# A nanobody against a DUF4325 domain-containing protein

The surface this nanobody covers on its target, a DUF4325 domain-containing protein, is formed by an N-terminal strand, the short helix that follows it, and one face of a longer helix. Hydrophobic side chains lie among charged ones, and the binder reaches them mainly with CDR2 and CDR3.

Target sequence: MSKLKYDFAKEFTDTPGPRYKKLGSFSGEEFREILRDLLKRYEKIEIDGSGIRSSFSPSFLSEAFSPLCQEMGEEYFFDRVSLISSKNPKLKEKFEFYSKNLQ

Starting nanobody: QVQLVESGGGLVQSGDSLRLSCTASGRDFSMYAIGWYRQAPGKRRELVADILISGTKVYADSVKGRFTISRDNTKDTVYLQMNSLKPEDTAVYYCNAVNLRLKESYWGKGTQVTVSS

Backbone model:
């Protein structure tokens, strides 16, 4: 089973967008759809957010990750998916918090 | 529309090398993640190697160390260098171009690779 190191900025956007597709481009909702497809292809996905020029908002994080976390269960979801940044060491903690908590 | 043409397949002996090519037309190939898949008779199509838009490469465990994927966007071509071929590598090899944001997926018609012992 393969592990993907996903370059968020190069593969998706360097400026994460709003919660929903109807609110703008590069939304949390849109990324959730992409992540669902990535989970069909790869066993583990490490999302590298180091390349973004802005920040991941709470609304983006919650929409991108929380529905999948609820569907899969926390233990299994976090075993398969992580979000990290060398430029923002606290991103992993925010990712885990907002994956568990729909905001 | 993207059209994909695979080439480079053939009959070789165990231990030989082959290089497959997948050439695209229609759109800027750099917008797509490109994957090589293979299907042996009676088996499911399986991922062999991916190269993502970023250049990140992913390999199936069965081919790691033997196969290398690369891309040349100036030629709209992706290559699969297959070294140390084994009879179990015998399959039809398919090229797949994907853009998940645009919800686009295109397949080539495949090229046969046969490895005799």

Residues are numbered sequentially along each chain, not by an antibody scheme. Every structure and binding outcome here is a model's prediction, with nothing measured. All mutations are in the binder, and each mutant is compared with the baseline, the best design up to that point.

## CDR2 and CDR3 on the strand and helices

The first mutant combines Asp50→Ser and Thr56→Ala in CDR2. Asp50 hydrogen-bonds to the target's Tyr42, while Thr56 grazes its Leu4 and Lys5. The model finds this mutant far less likely to bind. Ser50 keeps the hydrogen bond and Ala56 still brushes Lys5, so the contacts do little to explain the drop.

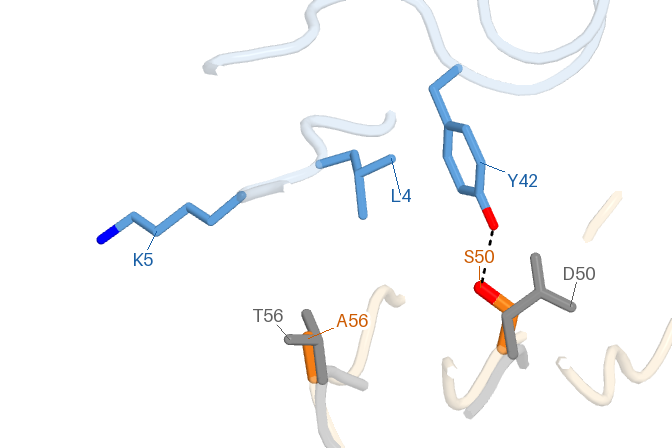
Asp50→Ser and Thr56→Ala near target Leu4, Lys5 and Tyr42, with old side chains gray, new ones orange and target residues blue. Only one of the repeated predictions is pictured each time, with dashes for its possible hydrogen bonds; a bond that most other predictions lack is treated as absent in the text.

Again from the starting design come Thr56→Ser, Leu100→Phe and Glu104→Leu. Thr56 sits loosely by the strand, Leu100 in CDR3 rests on target Ile34, Asp37 and Leu38, and Glu104 has no lasting contact. Predicted binding becomes far more likely, and this is the new baseline. Ser56 hydrogen-bonds to the backbone of target Lys5, Phe100 extends its packing to target Arg41, and Leu104 makes no steady contact. Both the strand bond and the broader cover of the long helix could contribute.

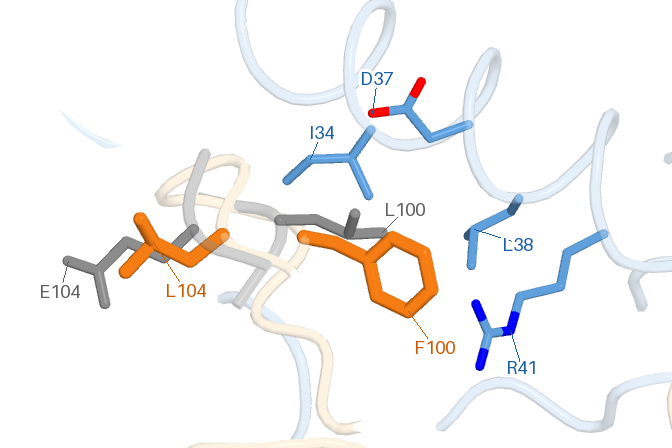
Leu100→Phe and Glu104→Leu, shown with target Ile34, Asp37, Leu38 and Arg41.

Next are Leu52→Phe and Asn96→Glu. Leu52 in CDR2 lies against target Leu4 and Glu11, and Asn96 in CDR3 hydrogen-bonds to target Arg41. By the model, the mutant is more likely to bind, so both mutations are carried forward. Phe52 also reaches target Leu38 and Tyr42, while Glu96 forms a salt bridge with Arg41 as the binder's Asp50 gives one up. Fuller hydrophobic packing and the new charge pairing are both plausible causes.

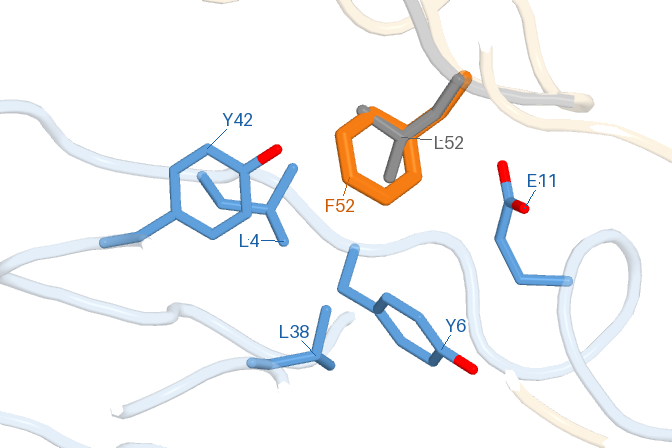
Leu52→Phe among target Leu4, Tyr6, Glu11, Leu38 and Tyr42.

## CDR3 by the target's Glu30, and CDR2 alongside

Tyr59→Leu changes a CDR2 residue with no steady target contact. Its companion, Arg101→Tyr, replaces a side chain that lies on target Phe12, Phe26 and Ile34 and forms a salt bridge with target Glu30. The pair is predicted less likely to bind. Tyr101 packs against the same residues but has no positive charge for Glu30, a likely cost, although Leu59 could act indirectly.

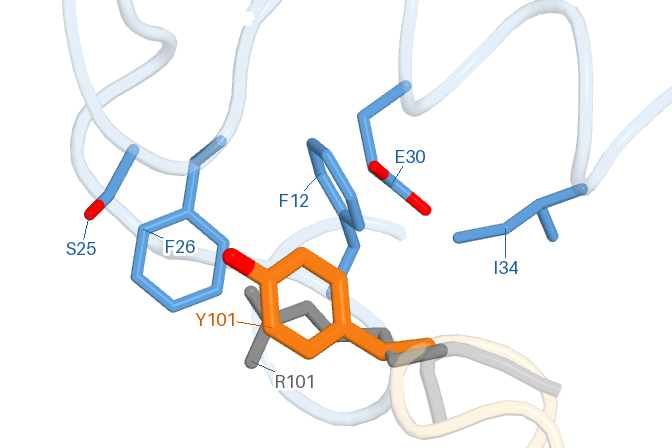
Arg101→Tyr beside target Phe12, Ser25, Phe26, Glu30 and Ile34.

Another mutant carries Ile53→His, Val58→Tyr and Arg101→Leu. Ile53 holds target Glu11 through packing and a backbone hydrogen bond, Val58 touches target Leu4 and Tyr42, and Arg101 pairs with target Glu30. Binding is far less likely in the model, which cannot place the binder with confidence. Leucine cannot form the salt bridge, and tyrosine may crowd the strand, but there are no reliable contacts to check.

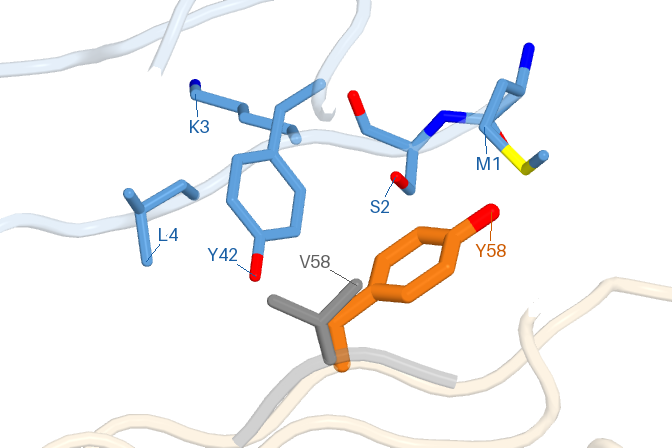
Val58→Tyr, laid onto the baseline pose, near target Met1, Ser2, Lys3, Leu4 and Tyr42.

Asp50→Ser, Ile53→Asn and Arg101→Leu together alter the residues facing target Tyr42, Glu11 and Glu30, respectively. The model rates the result far less likely to bind and leaves its position uncertain. Removing two charges and a hydrophobic side chain may disturb too much of the interface at once.

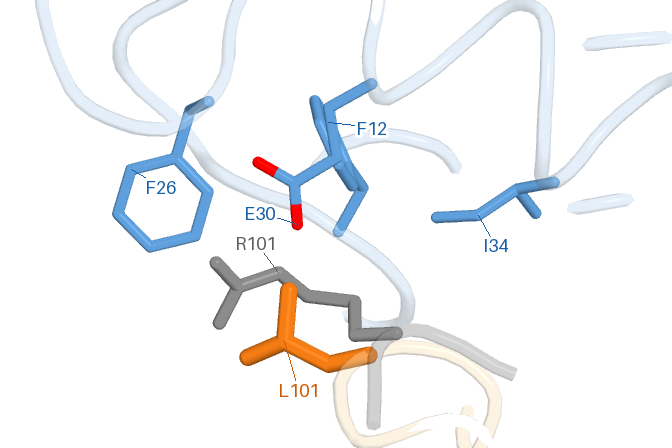
Arg101→Leu, overlaid on the baseline pose, with target Phe12, Phe26, Glu30 and Ile34.

With Asp50→Tyr, Phe52→Arg and Arg101→Asn, the contacts involved are those to target Tyr42, to the patch around Leu4 and Leu38, and to Glu30. This mutant is computed to be far less likely to bind, with no dependable binding geometry. A charge in the hydrophobic patch could be costly, as could the missing salt bridge.

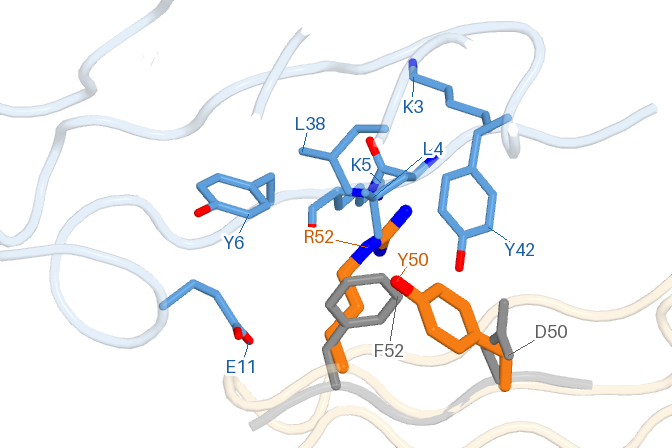
Phe52→Arg and Asp50→Tyr, placed on the baseline pose, near target Leu4, Tyr6, Glu11, Leu38 and Tyr42.

The following mutant has Asp50→Glu, Phe100→Arg and Arg101→Tyr. In the baseline, Asp50 bonds to target Tyr42, Phe100 covers the long helix, and Arg101 pairs with target Glu30. The predicted chance of binding falls sharply. Glu50 keeps its hydrogen bond, and Arg100 gains a salt bridge to target Asp37 but sits near the positive Arg41. Tyr101 bonds to the backbone of target Phe26, without a charge for Glu30. Repulsion and the lost charge pair may outweigh the new bonds.

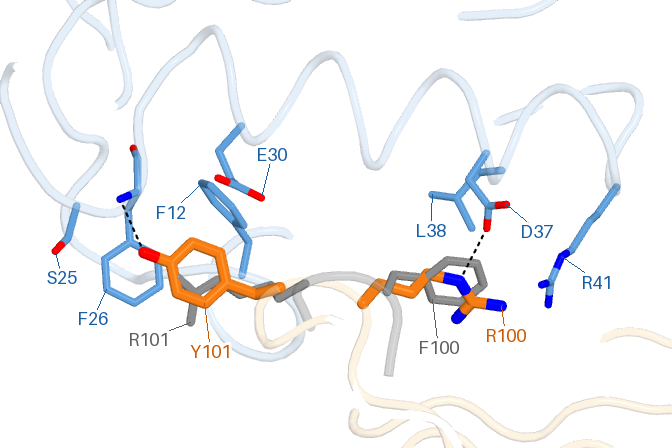
Arg101→Tyr and Phe100→Arg with target Phe12, Phe26, Glu30, Asp37, Leu38 and Arg41.

## CDR1 and the neighboring loops

Ser30→Glu, Ala33→Val and Ile34→Met all lie in the binder's CDR1, where none of the three old residues has a stable target contact. The model judges the mutant more likely to bind, and it becomes the baseline. Only Val33 reaches the target, grazing Glu11. Elsewhere, the binder's Phe52 gains packing on target Tyr6, and its Val58 on target Ser2. The effect may be indirect, through the seating of CDR2, and no single mutation can be credited.

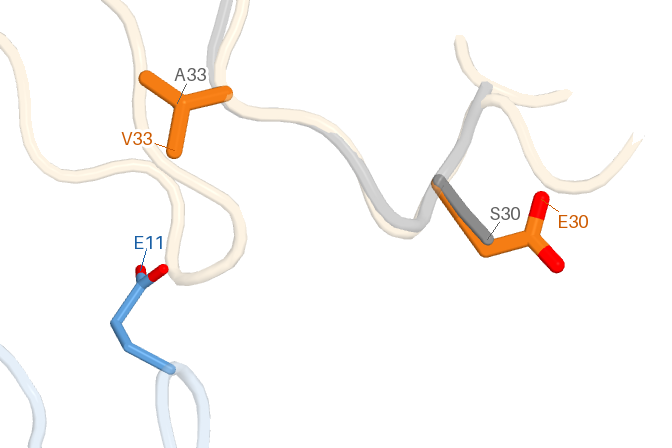
Ala33→Val and Ser30→Glu in the binder, with target Glu11.

On this baseline come Phe52→Asp, Ile53→Leu and Arg101→Pro. Phe52 now spans target Leu4, Tyr6, Glu11, Leu38 and Tyr42; Ile53 holds Glu11, and Arg101 pairs with target Glu30. Binding is predicted to be far less likely, and no trustworthy arrangement emerges. Aspartate would bring a negative charge close to Glu11, while proline removes a charge and may bend CDR3.

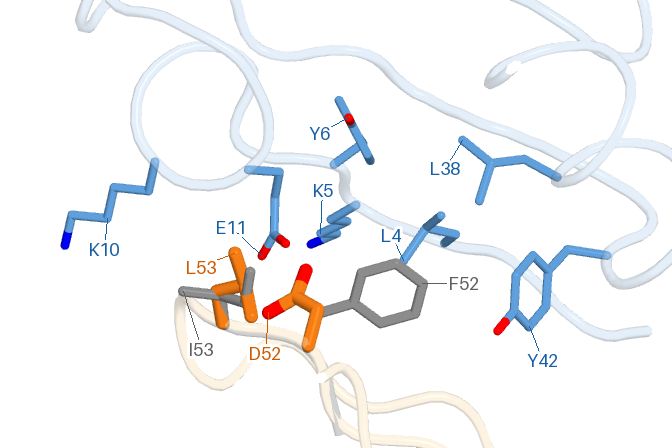
Phe52→Asp and Ile53→Leu, superimposed on the baseline pose, near target Leu4, Tyr6, Glu11, Leu38 and Tyr42.

Ser56→Asp replaces the residue bonded to the backbone of target Lys5. With it, Glu96→Asn and Phe100→Leu return the two residues touching target Arg41 to their starting identities. The model makes this mutant far less likely to bind. Asp56 loses the strand bond, Asn96 only skims Arg41, and Leu100 packs just on target Ile34 and Leu38. The hold on both strand and helix appears to loosen.

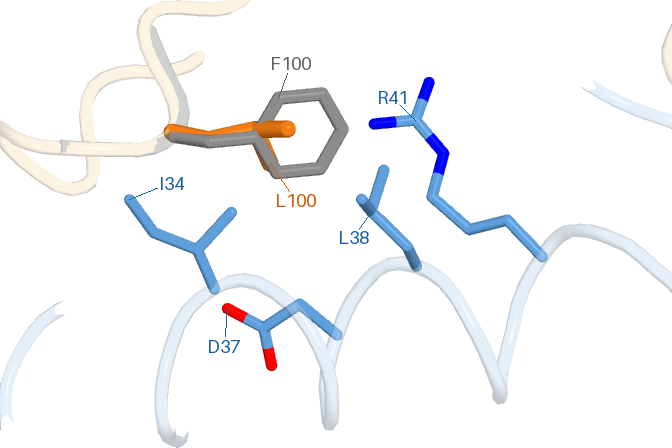
Phe100→Leu against target Ile34, Asp37, Leu38 and Arg41.

## Around the target's Glu11 and Tyr42

Ile53→Tyr, Ser54→Asn and Val98→Tyr are tested together. Ile53 and Ser54 both hydrogen-bond to target Glu11, Ser54 also lies against target Asp7 and Lys10, and Val98 lightly touches target Arg41. The mutant is far less likely to bind, according to the model, and its placement is unresolved. All three side chains grow, so crowding is a possible cause.

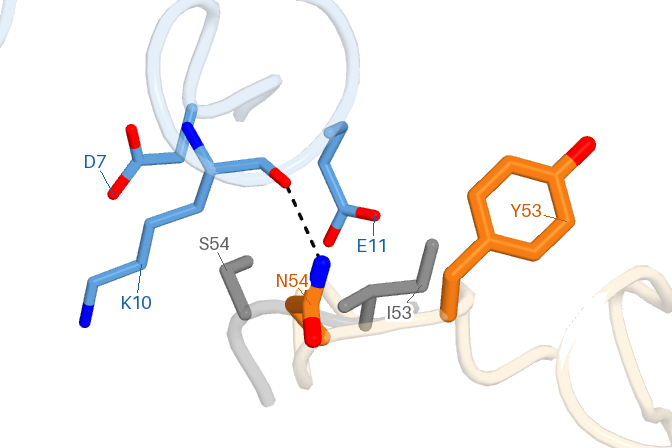
Ser54→Asn and Ile53→Tyr beside target Asp7, Lys10 and Glu11.

Asp50→Trp and Phe52→Tyr change two residues that touch target Tyr42, while Glu96→Asp shortens the partner of target Arg41. Predicted binding is far less likely, with no convincing model of the complex. Tryptophan may be too bulky for this site, though its effect cannot be separated from the others.

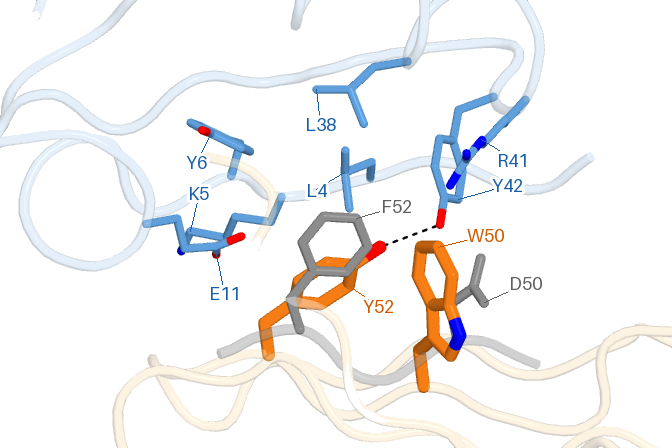
Phe52→Tyr and Asp50→Trp near target Leu4, Tyr6, Glu11, Leu38, Arg41 and Tyr42.

Asp50→Met and Phe52→Asn alter the hydrogen-bond partner of target Tyr42 and the ring on the hydrophobic patch. The model puts the likelihood of binding far below the baseline's. Met50 packs on target Leu4 and Tyr42 without the hydrogen bond, and Asn52 trades packing for a bond to the backbone of target Lys5. The binder's Ile53 also loses its backbone bond to target Glu11, suggesting that CDR2 shifts.

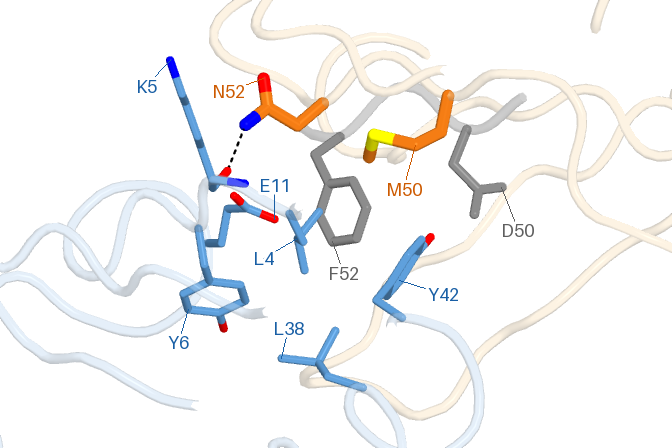
Phe52→Asn and Asp50→Met with target Leu4, Lys5, Tyr6, Glu11, Leu38 and Tyr42.

## The strand edge and the adjoining helix faces

Phe52→Tyr adds a hydroxyl to the ring lying between target Leu4 and Leu38, and Ser56→Tyr replaces the small residue bonded to target Lys5. In the model, binding becomes far less likely and the binder finds no clear position. A large ring at position 56 may not fit along the strand.

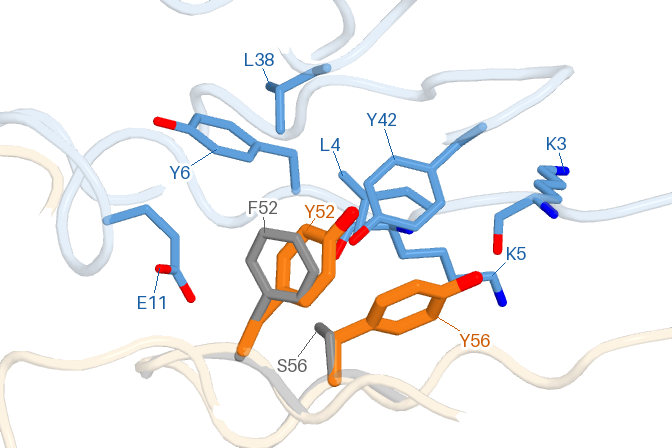
Phe52→Tyr and Ser56→Tyr, set onto the baseline pose, near target Leu4, Lys5, Tyr6, Leu38 and Tyr42.

Met31→Lys, at a CDR1 position without steady contact, joins Phe52→Gln on the hydrophobic patch and Ser56→Asn at the bond to target Lys5. The model finds this mutant about as likely to bind, and the baseline stands. Lys31 has no steady contact either, Gln52 packs on target Leu4 and hydrogen-bonds to Tyr42, and Asn56 preserves the strand bond. A ring at 52 therefore seems dispensable in this combination, perhaps because the new hydrogen bond offsets lost packing.

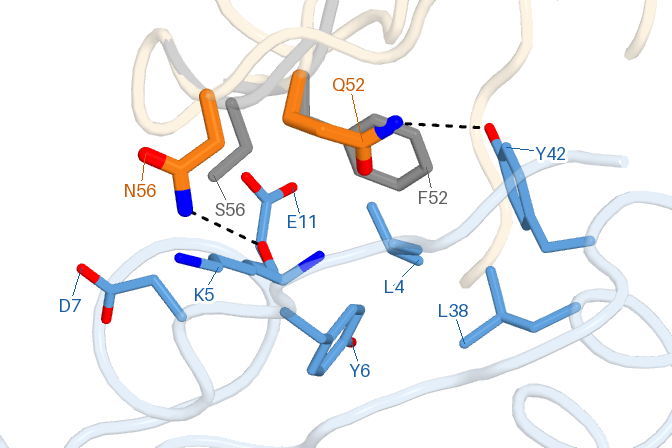
Phe52→Gln and Ser56→Asn near target Leu4, Lys5, Tyr6, Asp7, Leu38 and Tyr42.

Ile53→Arg and Arg101→Trp change the residues facing target Glu11 and Glu30. This pair is less likely to bind, by the model. Arg53 keeps the hold on Glu11 and adds a hydrogen bond to its backbone. Trp101 retains the packing but loses the salt bridge, and the binder's Lys103 switches from target Glu33 to Asp37. As with tyrosine, a ring at 101 seems a poor substitute for the charge.

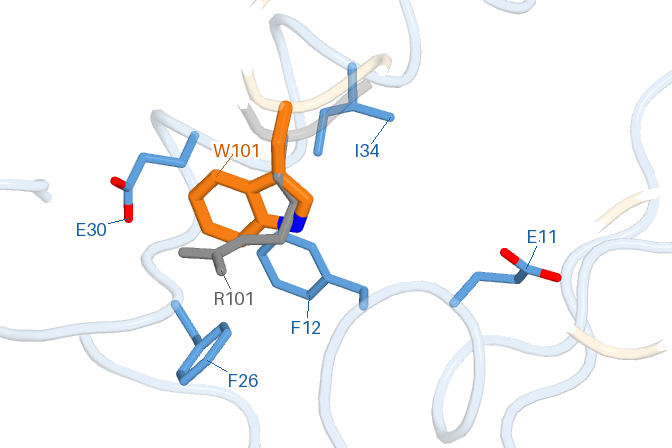
Arg101→Trp with target Glu11, Phe12, Phe26, Glu30 and Ile34.

Phe52→Tyr, Ser56→Asp and Glu96→Asp involve the contacts with the target's hydrophobic patch, Lys5 backbone and Arg41, respectively. The computed likelihood of binding drops steeply. Tyr52 keeps the packing and adds a hydrogen bond to target Tyr42, and Asp96 keeps the salt bridge. Asp56, however, again loses the strand bond and sits by the negative Asp7 of the target, making it a reasonable suspect.

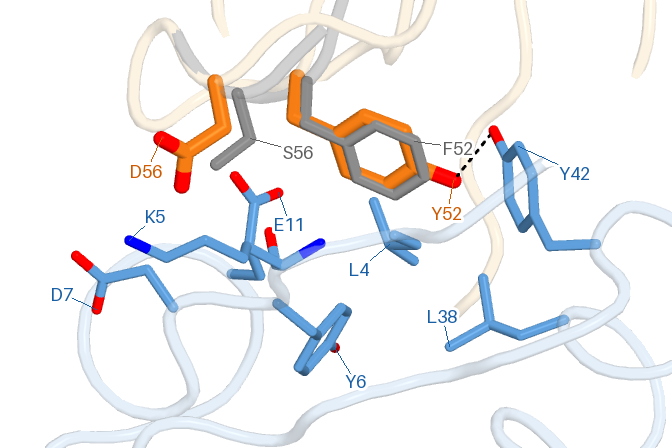
Phe52→Tyr and Ser56→Asp near target Leu4, Lys5, Tyr6, Asp7, Leu38 and Tyr42.

Val33→Leu, Asp50→Glu and Phe100→Tyr each enlarge a side chain. Val33 grazes target Glu11, Asp50 bonds to target Tyr42, and Phe100 lies on the long helix. The model considers the mutant far less likely to bind. Glu50 adds a salt bridge to target Arg41 and Tyr100 a hydrogen bond to it, but Leu33 loses contact and the binder's Phe52 comes off target Tyr6 and Leu38. The extra polar bonds may come at the price of close fit.

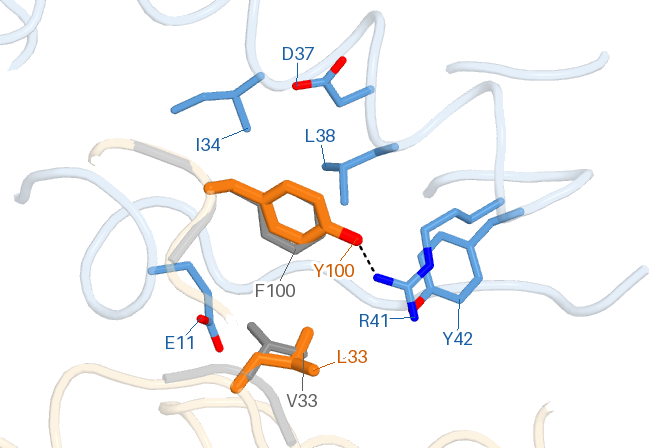
Phe100→Tyr and Val33→Leu with target Glu11, Ile34, Asp37, Leu38, Arg41 and Tyr42.

## The whole interface

The best design overall is the baseline established by the CDR1 mutant. It carries Ser30→Glu, Ala33→Val, Ile34→Met, Leu52→Phe, Thr56→Ser, Asn96→Glu, Leu100→Phe and Glu104→Leu. The model places it confidently and finds it far more likely to bind than the starting nanobody.

Final sequence: QVQLVESGGGLVQSGDSLRLSCTASGRDFEMYVMGWYRQAPGKRRELVADIFISGSKVYADSVKGRFTISRDNTKDTVYLQMNSLKPEDTAVYYCEAVNFRLKLSYWGKGTQVTVSS

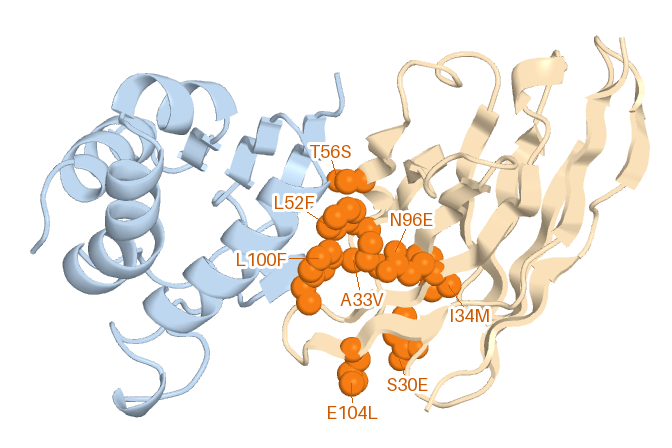
The final complex, with the target pale blue, the binder pale orange and side chains that differ from the start as orange spheres.

Since mutations always come in groups, each preference is an inference. In CDR2, the predictions favor Phe52 across the target's Leu4, Tyr6, Leu38 and Tyr42, although glutamine is tolerated in one combination. They favor a small, neutral residue at 56, serine or asparagine, that hydrogen-bonds to the backbone of target Lys5. The binder's Ile53 and Ser54 hold target Glu11, while Asp50 and Val58 meet target Tyr42. Every mutant that replaces Asp50 is predicted far less likely to bind.

In CDR3, the predictions favor Phe100 over the long helix, with complementary charges around it: Glu96 for target Arg41, Lys103 for target Glu33, and Arg101, which also packs on target Phe12 and Phe26, for target Glu30. They weigh against removing the charge at 101, putting a positive charge at 100, or placing aspartate or a bulky ring at 56. They also suggest avoiding extra polar bonds that come at the expense of the existing packing.